Designing a helical minibinder against pyridoxamine 5'-phosphate oxidase

A surface that mixes greasy side chains with charges and exposed backbone poses a chemical problem: covering nonpolar atoms pays, but stripping water from polar ones costs unless they find new partners. That was the problem at this site on pyridoxamine 5'-phosphate oxidase from an unclassified member of the Paracoccaceae, and the starting design was a 69-residue helical minibinder. All the structures and outcomes here were computed, and none was measured.

Target sequence: MNISLPKLLDQAWSLLEEGQADGQSPFRLMSLATVDREGQPQARHVVLRGVDRAGENLEFHTDIGSSKCAELQANPQAQLLFWDPDRAIQLRLHARIALRQDAHRDAQWQNVPGPSQIAYGKTPRTGLAIRDAFAYALTPSKSQFMVCSCAVQKLEVLSLKKQHFRAVFQADDRWAGTWLSP

Starting binder: MDIDLMYLNMLKEQAKNTVRYYKEKGDEELYKQQKQILKDLLEEIREYKIKHGYSEEAVMETLEEKKRI

In silico complex, binder last:
Amino acid sequence: MNISLPKLLDQAWSLLEEGQADGQSPFRLMSLATVDREGQPQARHVVLRGVDRAGENLEFHTDIGSSKCAELQANPQAQLLFWDPDRAIQLRLHARIALRQDAHRDAQWQNVPGPSQIAYGKTPRTGLAIRDAFAYALTPSKSQFMVCSCAVQKLEVLSLKKQHFRAVFQADDRWAGTWLSP
Amino acid sequence: MDIDLMYLNMLKEQAKNTVRYYKEKGDEELYKQQKQILKDLLEEIREYKIKHGYSEEAVMETLEEKKRI
Repeated sequence: MNISLPKLLDQAWSLLEEGQADGQSPFRLMSLATVDREGQPQARHVVLRGVDRAGENLEFHTDIGSSKCAELQANPQAQLLFWDPDRAIQLRLHARIALRQDAHRDAQWQNVPGPSQIAYGKTPRTGLAIRDAFAYALTPSKSQFMVCSCAVQKLEVLSLKKQHFRAVFQADDRWAGTWLSP
Repeated sequence: MDIDLMYLNMLKEQAKNTVRYYKEKGDEELYKQQKQILKDLLEEIREYKIKHGYSEEAVMETLEEKKRI
């Protein structure tokens, strides 16, 4: 059975959609790499909250006071890394990330369960120095809630099982794709 | 692994830490506020476990933790 570039791209998007739909999917948790003001790479995990295949867009949520928000405001270029250990598939996405505080952000805030809203808002604000390890209070605030819209520009698939293959898909070539040496 | 439940448990642990901190500091107003947050989170976790088919034992564990708050 021959694997094709169109089928592989379809599989990659289907795995991303599974990550949005199923909290047990390994794609629910992704790594985000950014570049800080000094040109240093920065990375952390974020939770995949939205996938819009037709719009070629992913979404995650964060606190506006976080360092990733400042980094993305200065340089919106980022990488998103996904790993599925059972399928032995890695996705690497290059994305341009926009920070949103519009009507869409407002709608997404309403979808956060009330108690979980504490993820967004601390006193003092996220990132500020504190005297003791726990000298902060949980003070949920919509004004701290940031929606990050990730416009996918490039998607690389690496399969590590017995059939090792690698491919790259780009918006510039209308996602036709190219096989790469793995 | 249930990433959504792991995330909820991480939020719960933050609330447990702030409750302990403000109880120790004697800040009654913040202690009560953080304690209410912890109670609400435990209820959300209990409801999540019920909705997602966790065992009766797992659900009762969360209920008993909430009662101890």

The binder's first helix initially ran from the target's G23 and R28, past I118 and A119, to the stretch from D132 to A137. Its second helix lay against the target's P113, P115, S116, I118, A137 and L138. In each round a script edited the best design so far, called the reference, and the result was compared with it. Edited residues are always the binder's.

Round 1 combined I3T, Y7E and Y22W, and the predicted effect was positive. In the first helix, Y7 had only grazed the target, whereas E7 rested against the target's V47 and formed a salt bridge with R49. T3 preserved the backbone hydrogen bond to the target's G23 and the contacts with R28 and L29. W22 kept the hydrogen bond to the backbone of the target's Y136 but lost touch with A137. The new charge pair was a plausible source of the gain, although no edit was isolated. All three entered the reference.

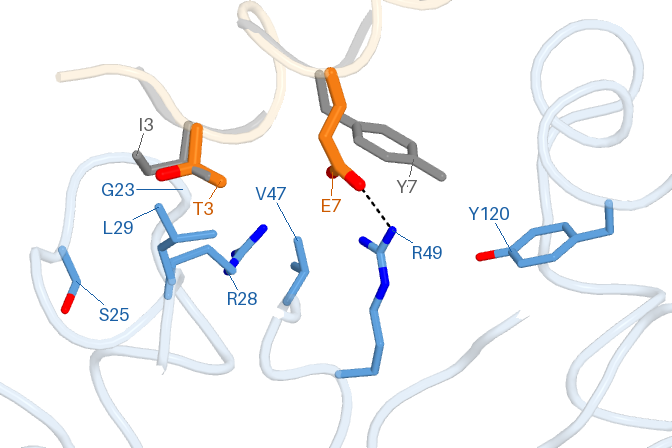
I3T and Y7E near the target's G23, R28, L29, V47 and R49, with old side chains gray, new ones orange and target residues blue. The close-ups each come from a single predicted structure, whose polar contacts are dashed; the discussion ignores those that don't recur across predictions.

In round 2, Y21F with L41Q left predicted stability about the same. Without the hydroxyl, F21 lost the hydrogen bond to the target's D132, but its ring still lay against D132, F134 and A135. In the second helix, Q41 met the target's I118, which leucine had only brushed. Either both edits mattered little or they offset each other, and neither was kept.

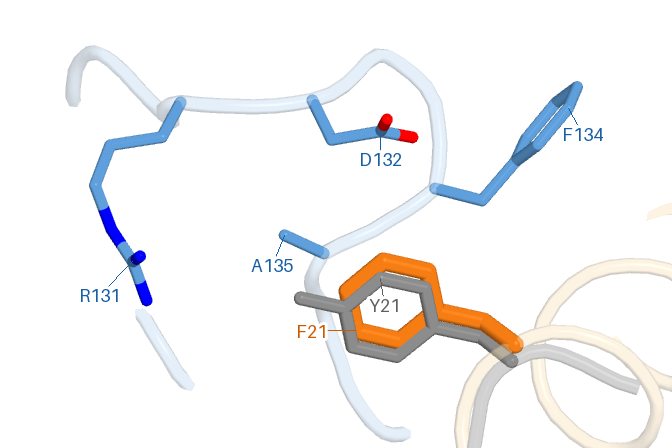
Y21F beside the target's D132, F134 and A135.

Round 3 brought D4K, L30V and E44I, which were predicted to destabilize the complex greatly. K4 gave up the salt bridge with the target's R28. I44 touched the target's G114, but lost glutamate's contacts with P113 and P115 and its hydrogen bonds to S116. Position 30 remained marginal, while the binder's T3 lost its backbone bond to the target's G23. Removing polar anchors from both helices probably explained the drop, and the reference stood.

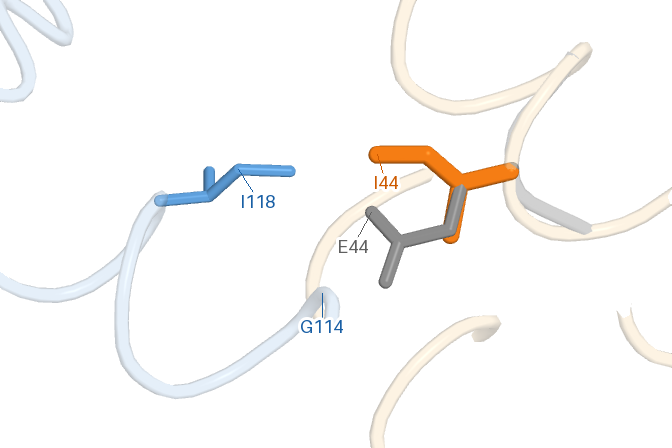
E44I near the target's G114 and I118, with the old binder laid onto the new pose.

M1F and I37T, in round 4, had an essentially neutral predicted effect. The N-terminal residue only skimmed the target in either form. In the second helix, T37 still touched the target's I118 but no longer L138, suggesting that isoleucine's bulk was dispensable there. The pair was set aside.

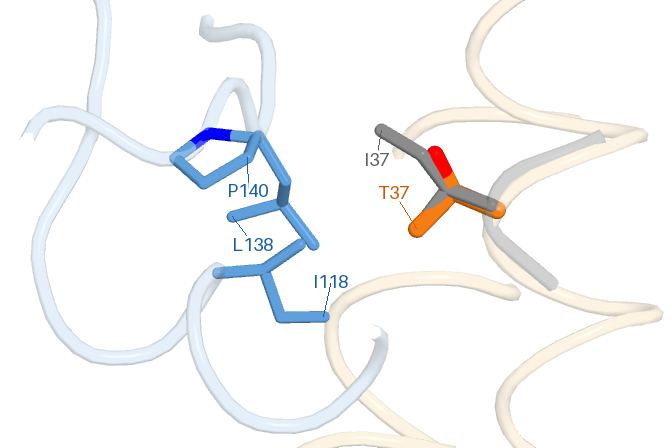
I37T with the target's I118, L138 and P140.

Round 5 tried T18L alone, with little change in predicted stability. In the first helix, T18 had touched only the target's Y136, while L18 also reached F134, A137 and L138. The binder's Q14 gained a hydrogen bond to Y136 as well. The richer contacts did not explain the flat result, and the reference was unchanged.

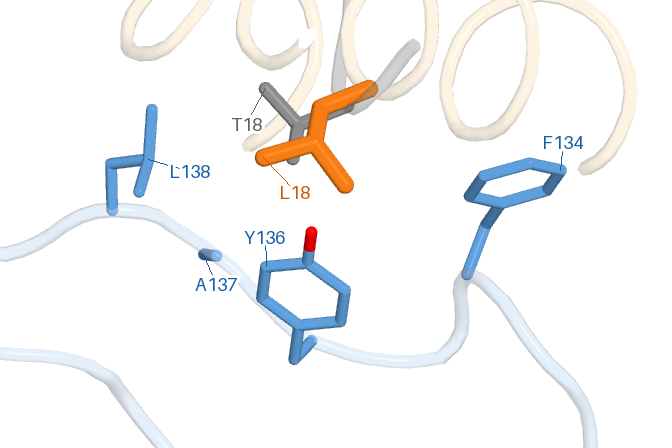
T18L among the target's F134, Y136, A137 and L138.

For Q14W and L41P in round 6, the predicted effect was strongly negative. W14 leaned on the target's K122, which glutamine had scarcely reached, and P41 touched the target's I118. Proline, however, lacks the amide hydrogen that a helix needs, so it may have strained the second helix. The bulky tryptophan could also have contributed, and both were discarded.

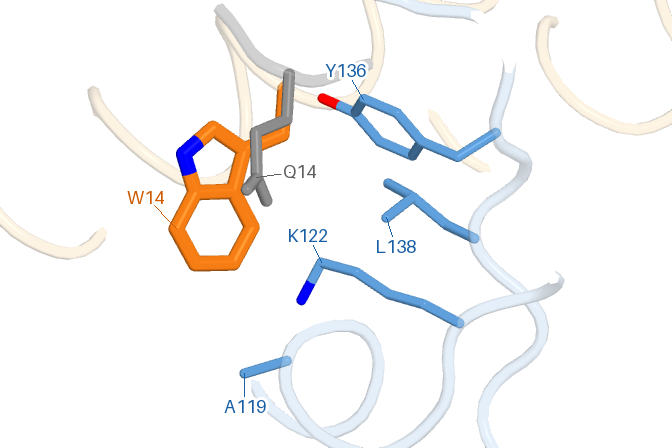
Q14W near the target's K122, Y136 and L138.

Round 7 made the single edit I37N, which was predicted to stabilize the complex. Isoleucine had offered only nonpolar contact to the target's I118 and L138. Asparagine stayed against I118 and hydrogen-bonded to the backbone of L138, while the binder's Q33 gained a hydrogen bond to the target's T139. An amide able to satisfy exposed strand backbone apparently suited this spot, supplying a bond that the shorter threonine had not made. N37 joined the reference.

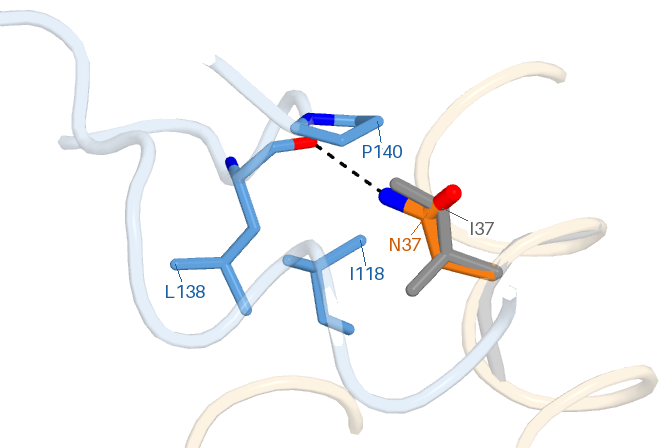
I37N beside the target's I118, L138 and P140.

In round 8 came T3E, E7D and Q14Y, with a large negative predicted effect. E3 kept the backbone bond to the target's G23 but lost L29. D7, a methylene shorter than glutamate, lost the salt bridge with the target's R49 and hardly reached V47. Y14 met the target's K122, as tryptophan had. Reach therefore seemed to matter at position 7, though the blame could not be divided, and none was retained.

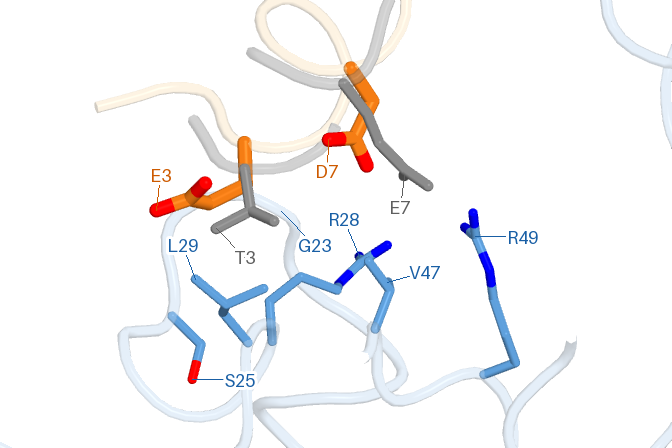
T3E and E7D with the target's G23, R28, L29, V47 and R49.

T18F, alone in round 9, was predicted to destabilize the complex severely. The ring extended threonine's contact with the target's Y136 to F134 and L138, but the binder's L11 came away from the target's I118. Since leucine had been tolerated here, the larger, more rigid ring may have shifted the first helix out of its seat. The reference kept threonine.

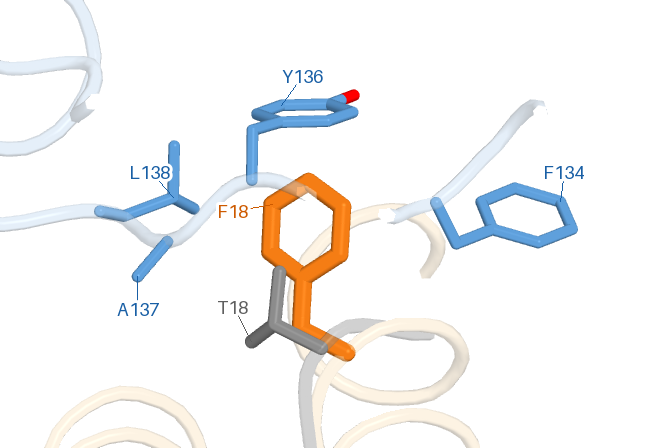
T18F against the target's F134, Y136, A137 and L138.

Round 10 paired T18L with D40N, and the predicted effect was negligible. L18 again spread from the target's Y136 to F134, A137 and L138, while the binder's Q33 lost its bond to the target's T139. In the second helix, N40 touched the target's P115 just as aspartate had, suggesting little need for a charge there. Neither edit was adopted.

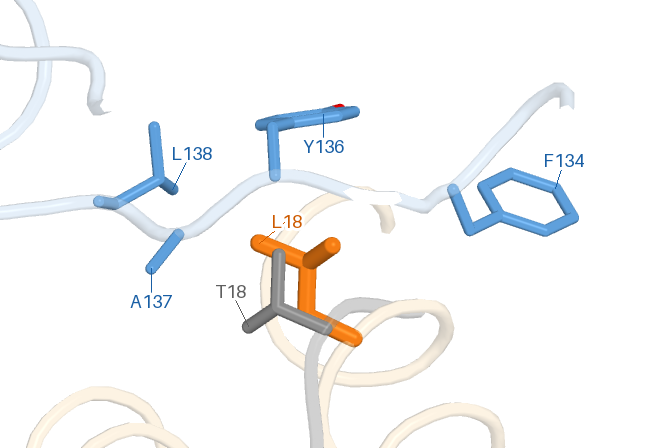
T18L with the target's F134, Y136, A137 and L138.

With A58E in round 11, predicted stability hardly moved. This position lay in the third helix, where neither alanine nor glutamate made lasting contact with the target, so the interface had little reason to respond. The reference stayed as it was.

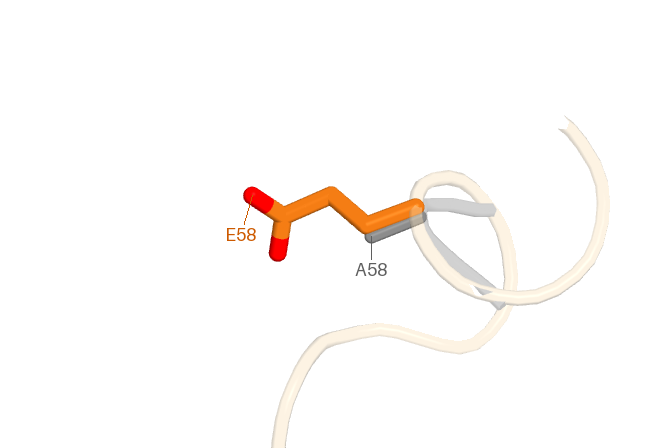
A58E, with no target residue close enough to be drawn.

Round 12 tested L41I, and its predicted effect was negative. Both isomers touched the target's P115, so the contacts did not account for the difference. Isoleucine branches at the beta carbon and favors helices less than leucine or the previously tolerated glutamine, which may have been the cause. Leucine remained.

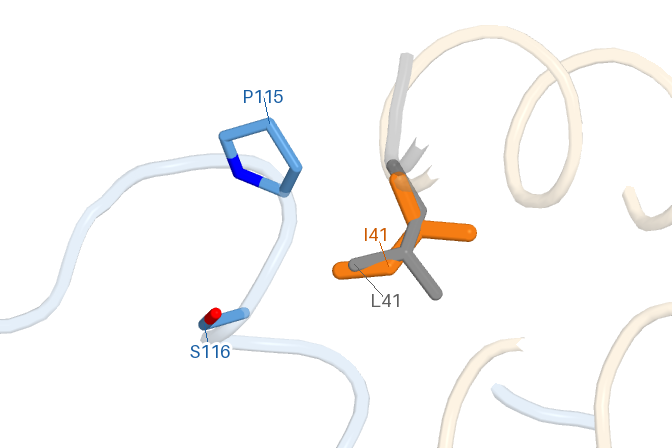
L41I next to the target's P115 and S116.

The edits of round 13, T3E, L11H and D40E, were predicted to destabilize the complex substantially. E3 again lost the target's L29, and E40 simply maintained the contact with P115. In the first helix, L11 had covered the target's S116, I118 and A119, but H11 retained only A119. A polar ring was probably a poor match for that largely nonpolar patch, although E3 may have shared the fault. The set was dropped.

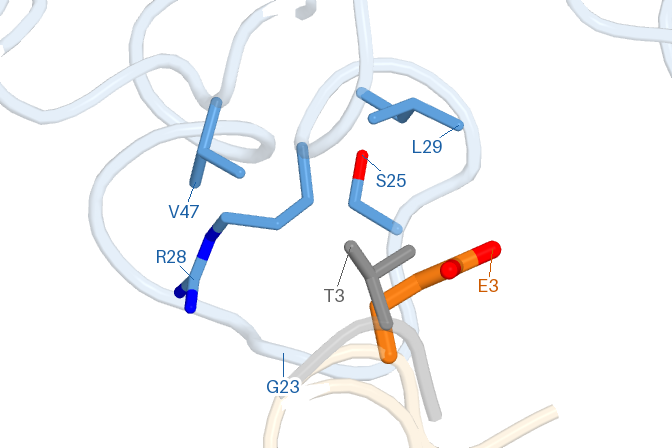
T3E near the target's G23, R28 and L29.

Round 14 introduced E7P and Q34H, and the predicted effect was sharply negative. P7 lost both the target's V47 and the salt bridge with R49, besides putting proline into the first helix. In the second helix, H34 reproduced glutamine's contact with the target's A137 and its hydrogen bond to the L138 backbone. Suspicion thus fell mainly on the proline, but neither edit was carried forward.

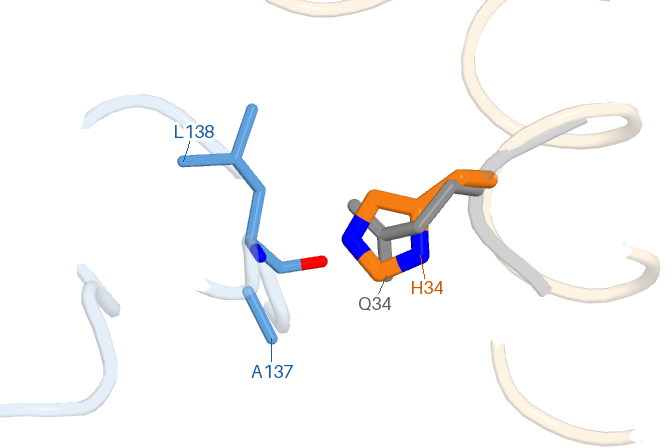
Q34H beside the target's A137 and L138.

In round 15, A15L and T18L together were predicted to stabilize the complex. In the first helix, A15 had scarcely reached the target's L138, whereas L15 lay against both I118 and L138. L18 added the target's F134 and L138 to Y136. The binder's Q14 also hydrogen-bonded to Y136, and its K25 formed a salt bridge with the target's D132. Because T18L had been neutral before, the gain likely came from L15 or from the two leucines forming a continuous nonpolar face. Both entered the reference.

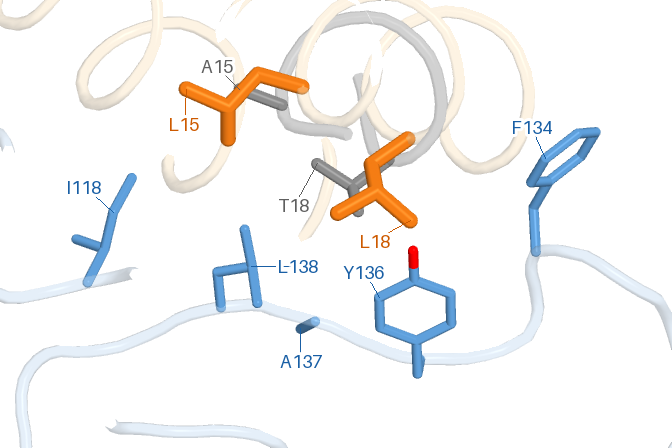
T18L and A15L against the target's I118, F134, Y136 and L138.

W22Y and D40N followed in round 16, with a negative predicted effect. Y22 kept the contact and backbone hydrogen bond with the target's Y136, but lost tryptophan's contact with A135. N40 still touched the target's P115. D40N had appeared in a neutral pair earlier, so the smaller ring was the likelier cause. The reference held.

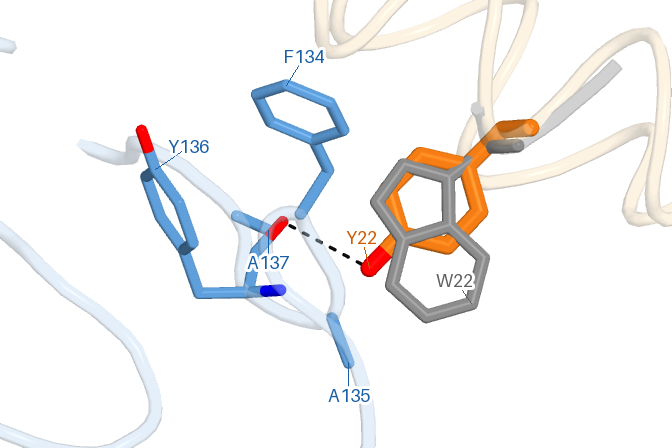
W22Y near the target's A135, Y136 and A137.

Round 17 combined D4R and D40E, which were predicted to destabilize the complex. R4 found a hydrogen bond to the target's S116, but lost the salt bridge with R28 and brought positive charge close to R49. E40 preserved the contact with the target's P115. Charge reversal near the arginines was the more plausible explanation, and neither edit was kept.

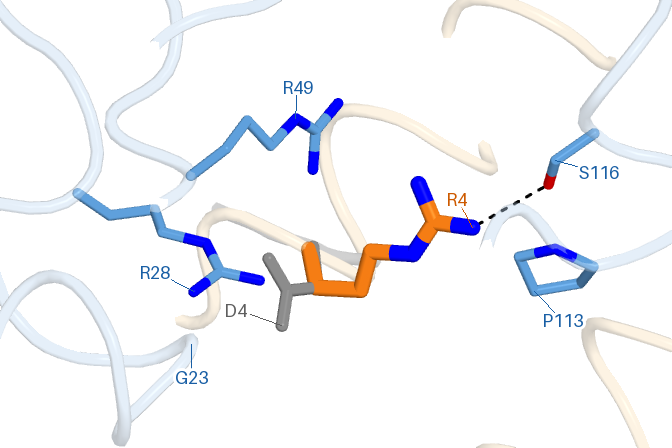
D4R with the target's R28, R49 and S116.

For D4S, L11A and L41Y in round 18, the predicted effect was heavily negative. S4 lost the salt bridge with the target's R28, and A11 no longer reached I118 or A119. The binder's N-terminus also loosened, losing the target's Q24 and the backbone bond to G23. Y41 added the target's I118 to P115, but the combined losses along the first helix presumably outweighed any benefit. The set was rejected.

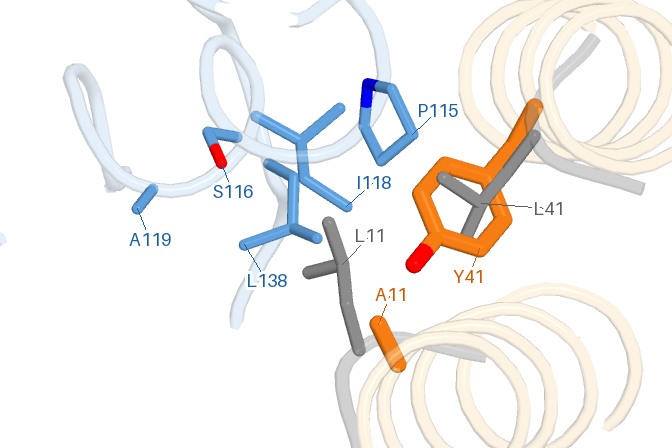
L41Y and L11A near the target's P115, S116, I118 and A119.

The best design overall was the reference from round 15, carrying I3T, Y7E, A15L, T18L, Y22W and I37N. Its interface was modelled with confidence, and its predicted effect relative to the start was strongly positive.

Final binder: MDTDLMELNMLKEQLKNLVRYWKEKGDEELYKQQKQNLKDLLEEIREYKIKHGYSEEAVMETLEEKKRI

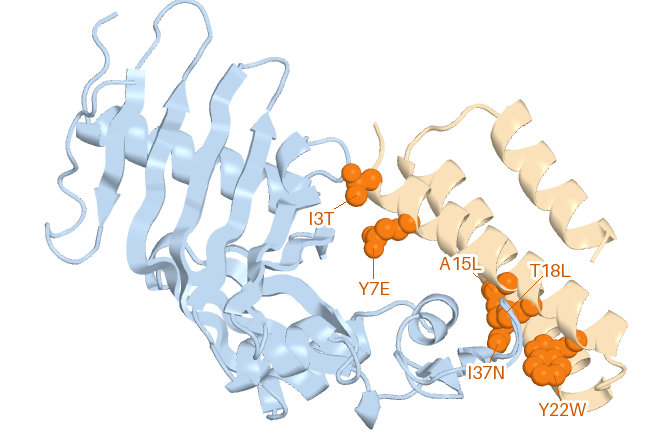
The whole final complex, with the target pale blue, the binder pale orange and the side chains that differ from the start as orange spheres.

Overall, the predictions favored a nonpolar core flanked by well-placed polar groups, although many positions were changed only in combination. At one end, the target's R28 and R49 called for acids on the binder: aspartate at 4 and the longer glutamate at 7. In the middle, leucines at binder positions 11, 15 and 18 covered the target's I118, A119, F134, Y136 and L138. Beyond them, the binder's W22 supplied a broad ring against the target's A135 and Y136, while Y21 and K25 paired with D132. On the second helix, hydrogen-bonding side chains suited the target's exposed backbone, with Q34 and especially N37 at L138, and E44 at S116.

The predictions disfavored phenylalanine at binder position 18 and isoleucine at 41, each tested alone. Less directly, they argued against positive charge at 4, a shorter acid at 7, small or polar residues at 11, glutamate at 3, aromatics at 14, a nonpolar residue at 44 and proline in either interface helix. Added contact was favored only where the side chain's shape and polarity suited the surface beneath it.